Mutations in a nanobody designed against UPF0102 protein CathTA2_2334

The target was UPF0102 protein CathTA2_2334 from Caldalkalibacillus.

Target sequence: MSEWRKWLGSYGEKLVEKRYCAAGFELVERNFRCRTGEIDLIFKKGECLYFVEVRTKSSAAYGTAEESITLRKKATIQKVSQLFLLQRNMTEMHVQYDVVTVYIDTKQKQAWVRRYPHAF

Starting nanobody (VHH), numbered sequentially along the chain: EVQVVESGGGLVQPGGSLRLSCAASGFSLSSGGRGIGWYRQAPGNQHERVAIITHSGSTNYPDSVKGRFTISRDNAKNTGYLQMNSLKSEDTAVYYCATIYEFGGFLFPDYWGQGTQVTVSS

All structures were predicted, and each reported effect reflects a computed assessment of the modelled interface, not a measurement.

Variant 1. F108G, in the binder's CDR3 loop, was predicted to weaken binding relative to the starting design. The phenylalanine had lain against target helix residues L15 and R19 and strand residues A111, W112 and V113. With glycine, the binder could not be placed confidently, which suggested that some side chain was needed between helix and strand.

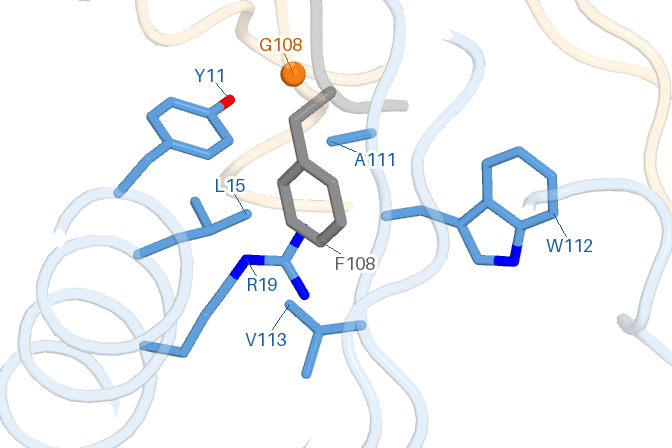
Binder mutation F108G, with the old residue in gray, the new one in orange and target residues including L15, R19 and A111 in blue. Each close-up shows one of several predicted models, with close polar atoms joined by dashes; a bond that most other predictions lack is treated as absent in the text.

Variant 2. G104A+F108L ranked lower than the starting design. Binder G104 had only grazed target W7 and Y11, whereas binder F108 had covered the patch around target L15 and A111. Although leucine preserved hydrophobic character, no reliable binding geometry emerged, and the loss could not be assigned to either mutation.

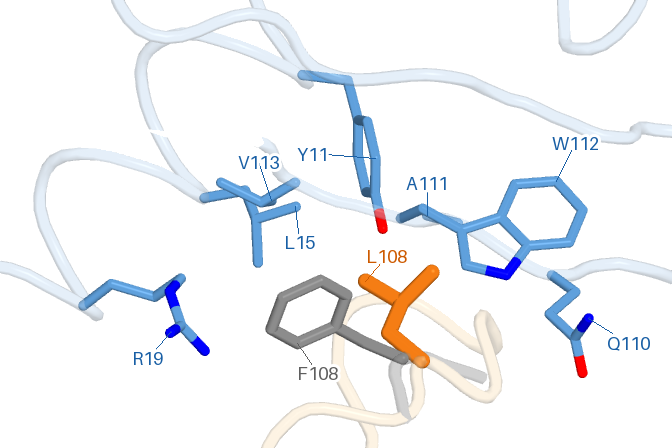
F108L near target L15, R19, A111 and W112, with the variant superimposed on the earlier design's pose.

Variant 3. With G105D, predicted affinity decreased from that of the starting design. The glycine had made marginal contact with target K109, so an aspartate might have found a charge partner, but the modelled complex became uncertain. The loop may have depended on glycine's backbone flexibility.

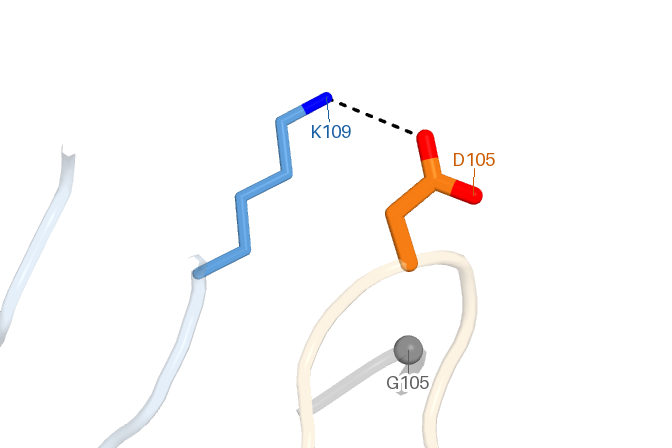
G105D in the binder, beside target K109.

Variant 4. F106Q was predicted to destabilize the starting complex. This CDR3 ring had contacted W7 and Y11 on the target helix, along with target I104, T106, K109 and Q110. Glutamine left the binder without a well-defined placement, probably because a flexible, polar side chain could not replace the broad aromatic surface.

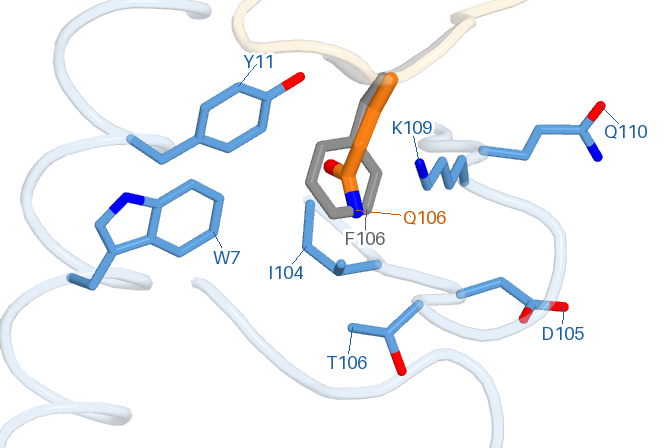
F106Q among target W7, Y11, I104 and K109, overlaid on the earlier design's pose.

Variant 5. F106Y+L107V ranked higher than the starting design and became the best design so far. Tyrosine retained all six target neighbours of the phenylalanine, and valine kept the backbone hydrogen bonds to target strand residues K109 and A111. Binder F108 lost its contact with target W112. These contacts did not explain the gain, and neither mutation was tested alone.

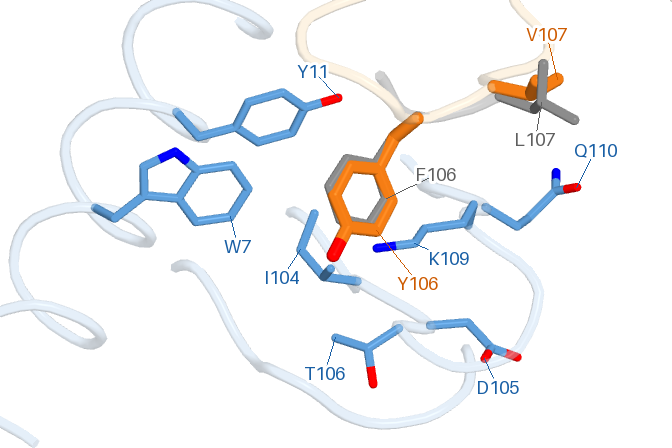
F106Y+L107V with target residues including W7, Y11, K109 and Q110.

Variant 6. T54K+Y101E was expected to enhance affinity, and both mutations were carried forward. Binder position 54, in CDR2, had no persistent target contact before or after. In CDR3, Y101 had rested against target K18, and the glutamate formed a salt bridge with that lysine instead. Binder D110 also regained a salt bridge to target R19 seen in the starting design. Charge pairing with the basic helix was the likelier cause, although an effect of T54K could not be excluded.

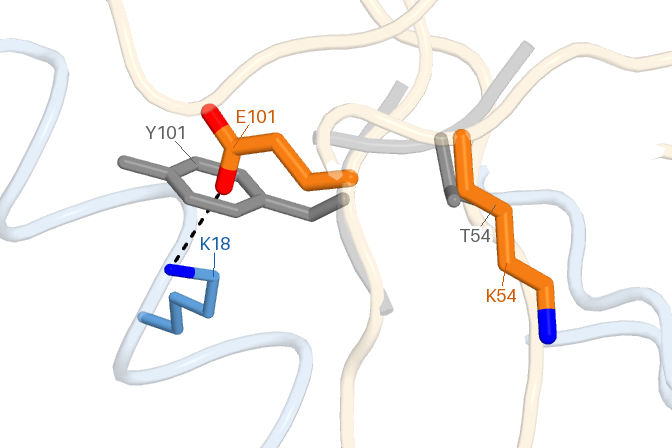
T54K+Y101E in the binder, shown with target K18.

Variant 7. Y106K ranked far lower than the best design so far. The tyrosine had spanned target W7, Y11 and I104, and without it no dependable arrangement of the two chains was found. Lysine lacked a flat packing surface and may also have been repelled by target K109.

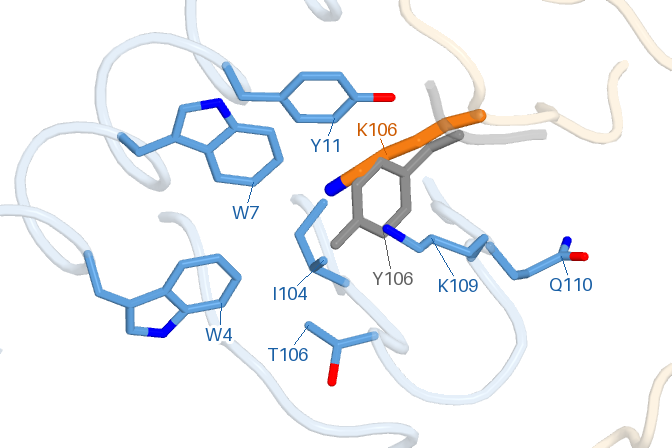
Y106K near target W7, Y11, I104 and K109, superimposed on the earlier design's pose.

Variant 8. Y106W+V107I left predicted affinity about the same and was not retained. Tryptophan gave up target Y11 but reached W4, L8 and D105, while isoleucine preserved the backbone bonds to the target strand. Elsewhere, binder E101 replaced F103 as a hydrogen-bond partner of target Y11, and binder F103 reached target W7. However, binder Y39 lost packing against target Q110 and W112, and binder R34 approached the like-charged target K18. Gains and losses may have cancelled in this rearranged interface.

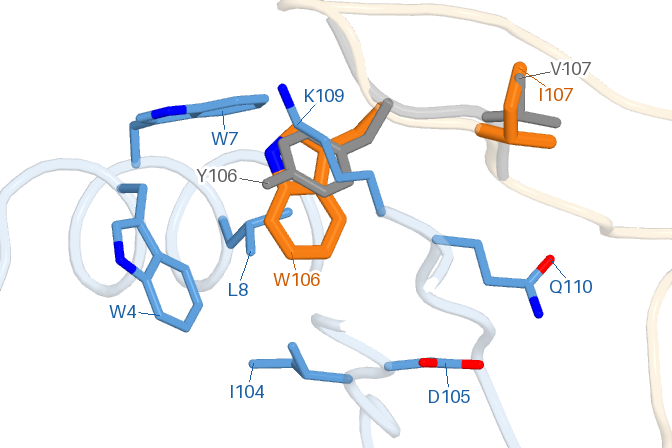
Y106W+V107I with target W4, W7, L8 and K109, the old binder overlaid on the new pose.

Variant 9. Y106E was predicted to weaken binding greatly. It removed the ring that had joined target W7 and Y11 to the strand residues around I104, and the binder's position became uncertain. As both charges had now fared poorly here, lost aromatic packing was a better explanation than repulsion by target K109.

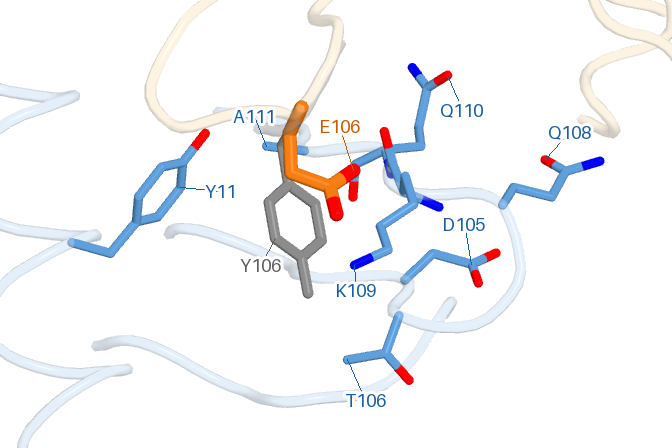
Y106E near target Y11, T106, K109 and Q110, placed on the earlier design's pose.

Variant 10. Predicted affinity decreased with V107S. The backbone hydrogen bonds to target K109 and A111 persisted, but two framework packing contacts disappeared: binder Y39 with target Q110, and binder H47 with target W112. Valine favors an extended backbone more than serine does, and may have held the binder in better alignment with the strand.

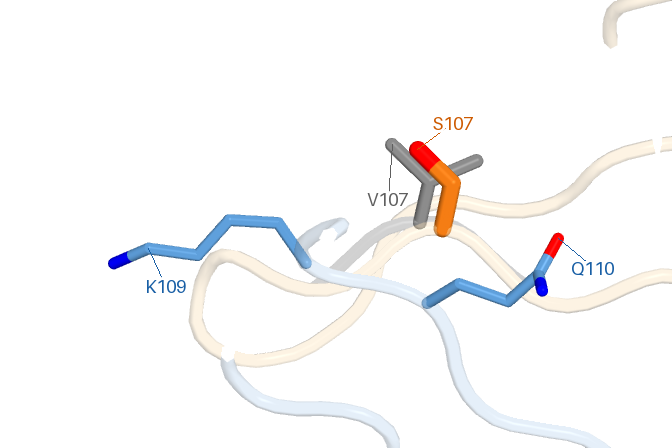
V107S alongside target K109 and Q110.

Variant 11. G104E was predicted to stabilize the complex and was incorporated into the best design so far. Where glycine had scarcely reached target W7 and Y11, glutamate lay against Y11 and formed a salt bridge with target K14. Binder V107 also gained a backbone hydrogen bond to target Q110. This single mutation supported the inference that acidic side chains suited the lysine-bearing face of the helix.

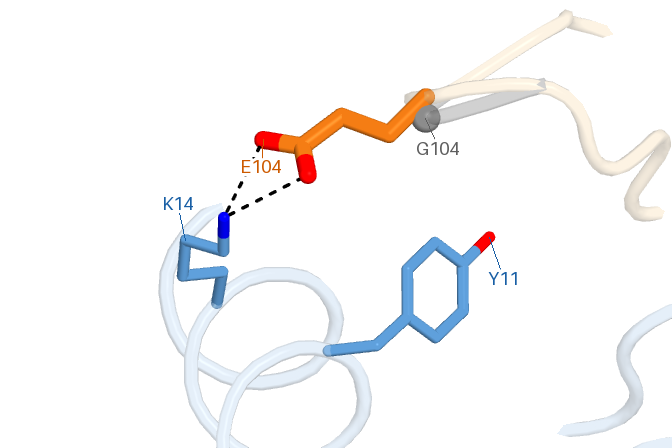
G104E alongside target Y11 and K14.

Variant 12. Y106N was expected to reduce affinity sharply. The tyrosine's contacts with target W7, Y11, I104 and their neighbours gave way to a complex that could not be modelled with confidence. Asparagine is neutral, so the result again pointed to the missing ring more than to charge.

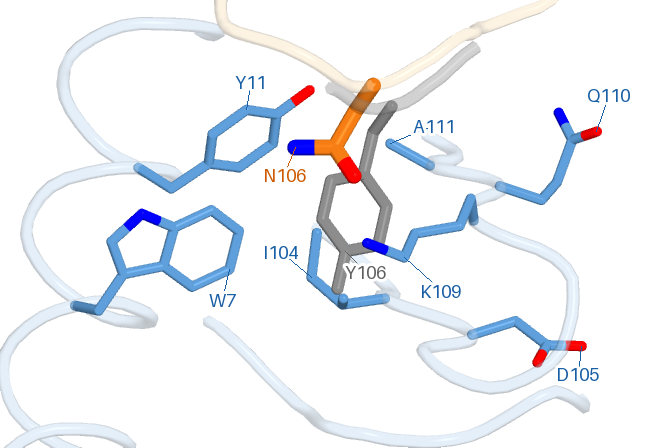
Y106N among target W7, Y11, I104 and K109, overlaid on the earlier design's pose.

Variant 13. F103W ranked far below the best design so far. This CDR3 phenylalanine had nestled among target helix residues Y11, K14, L15 and K18, with its backbone hydrogen-bonded to Y11. Tryptophan yielded no trustworthy placement, suggesting that aromatic character alone was insufficient and that ring size or shape mattered.

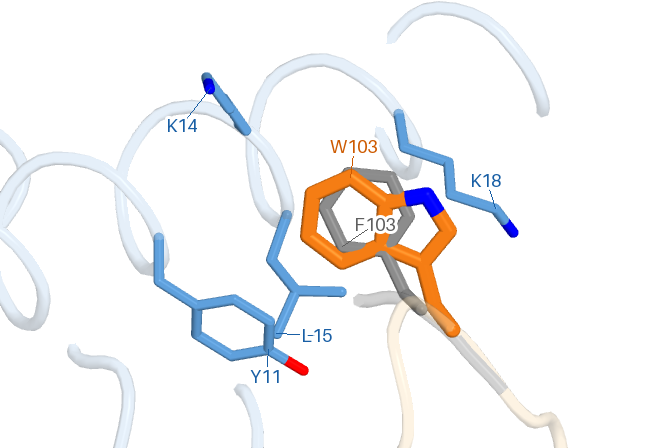
F103W with target Y11, K14, L15 and K18.

Variant 14. F103I+Y106D was predicted to destabilize the complex severely. It removed both binder rings flanking target Y11, one reaching target L15 and K18 and the other W7 and I104, and no clear binding mode remained. Earlier polar replacements at binder position 106 suggested that Y106D could have sufficed, so the effect of isoleucine was unresolved.

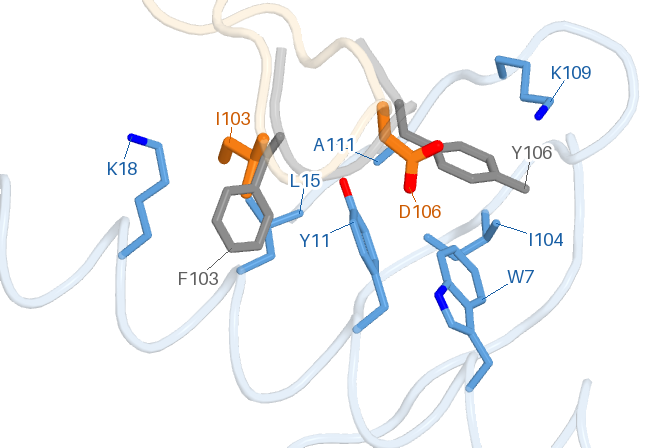
F103I+Y106D near target W7, Y11, L15 and K18, superimposed on the earlier design's pose.

Variant 15. F108V was predicted to strengthen binding and was carried forward. In the best design so far, the phenylalanine had touched target L15, K18, R19 and A111; valine kept only the nonpolar pair, L15 and A111. Binder E101 gained a salt bridge to target R19, and binder P109 settled against target Q110, which lost its hydrogen bond to the V107 backbone. Unlike glycine, valine could preserve hydrophobic contact, and its compactness may have let the charged groups meet.

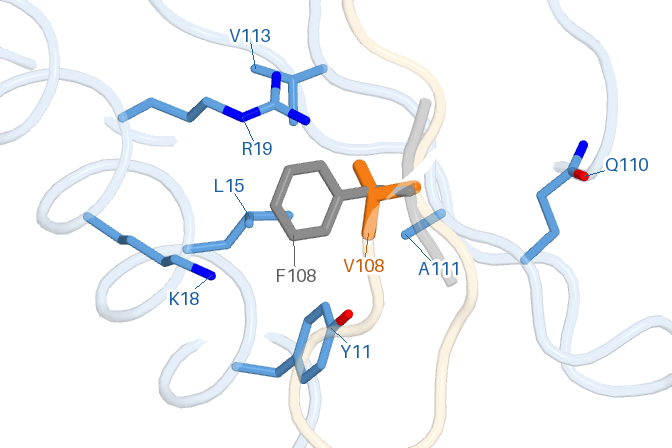
F108V with target residues including L15, K18, R19 and A111.

Variant 16. With V107L+V108W, predicted affinity decreased steeply. The two valines had supplied backbone bonds to target K109 and A111 and side-chain contact with L15 and A111, whereas the variant had no reliable docked position. Leucine had made the same backbone bonds in the starting design, so crowding by tryptophan was the more plausible cause, though it was not isolated.

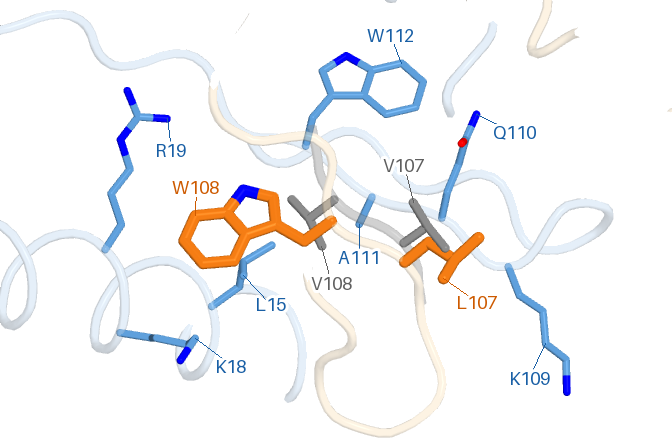
V107L+V108W near target L15, R19, K109 and A111.

Variant 17. F103W, now in the design carrying V108, again ranked far lower. This time tryptophan was modelled against the same target residues as phenylalanine (Y11, K14, L15 and K18), with the backbone hydrogen bond intact. However, binder E104 lost its salt bridge to target K14, and binder P109 lost its packing against target Q110. The larger ring may have been accommodated at the expense of other interactions.

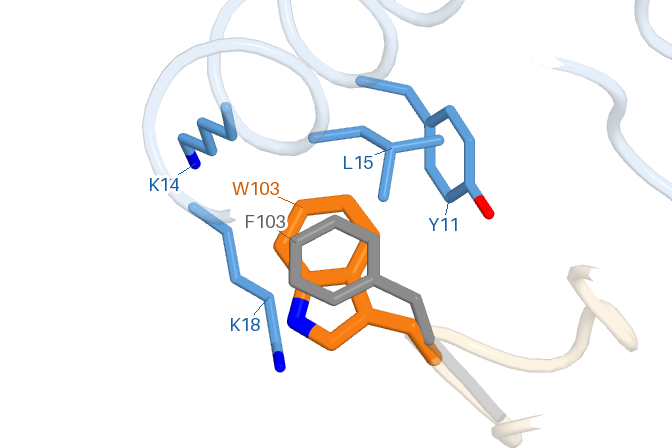
F103W beside target Y11, K14, L15 and K18.

Variant 18. G105Q+V107E was expected to reduce affinity and was not kept. Glutamine contacted target W7, whereas glycine had only brushed target K109, and glutamate maintained the backbone bonds to the strand. Binder E101 gained packing against target K18, but target Q110 lost its packing with binder Y39 and P109 and its hydrogen bond with binder R49. Loosening around Q110, also seen with V107S, may have accounted for the result, although either mutation could have caused it.

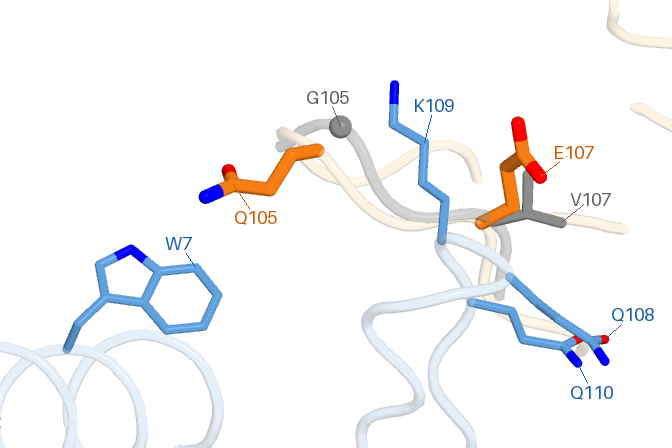
G105Q+V107E with target W7, Q108, K109 and Q110.

The best design overall carried T54K+Y101E+G104E+F106Y+L107V+F108V. It ranked far higher than the starting design, and its interface was predicted with confidence.

Final sequence: EVQVVESGGGLVQPGGSLRLSCAASGFSLSSGGRGIGWYRQAPGNQHERVAIIKHSGSTNYPDSVKGRFTISRDNAKNTGYLQMNSLKSEDTAVYYCATIEEFEGYVVPDYWGQGTQVTVSS

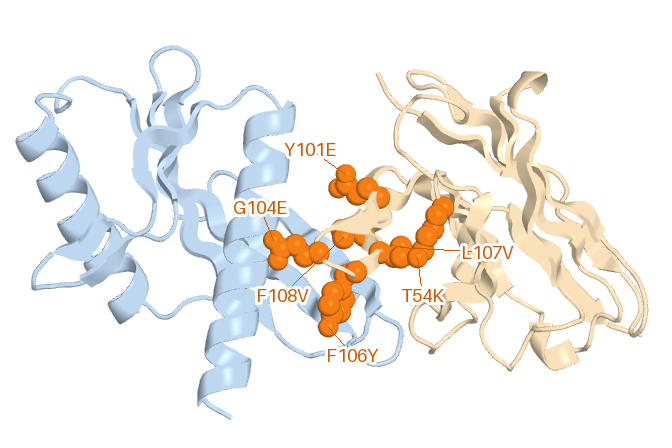
The whole final complex, with the target in pale blue, the binder in pale orange and side chains that differ from the start as orange spheres.

Taken together, the predictions favored a CDR3 with two aromatic anchors. Binder position 103 preferred phenylalanine to tryptophan against target Y11, K14, L15 and K18. Binder position 106 called for a ring between the target's helix and strands: tyrosine was retained, phenylalanine and tryptophan were accommodated, and every nonaromatic replacement tried, all polar or charged, ranked lower. Around these anchors, acidic residues complemented the basic helix, with binder E104 pairing with target K14, binder E101 with target K18 and R19, and binder D110 with target R19.

Along the target strand, binder position 107 bonded through its backbone to K109 and A111, and the favored designs had a branched aliphatic residue there. Binder position 108 was best served by a compact valine against target L15 and A111. The framework completed the modelled interface, with binder Y39 and R49 holding target Q110, and binder Q46 and H47 resting on target A61 and Y62.

The predictions argued against removing the ring at binder position 106, tryptophan at 103, aspartate in place of glycine at 105, serine at 107 and glycine at 108. Glutamate at 107 and leucine or tryptophan at 108 also appeared unfavorable, though less certainly, because each was tested only alongside another mutation.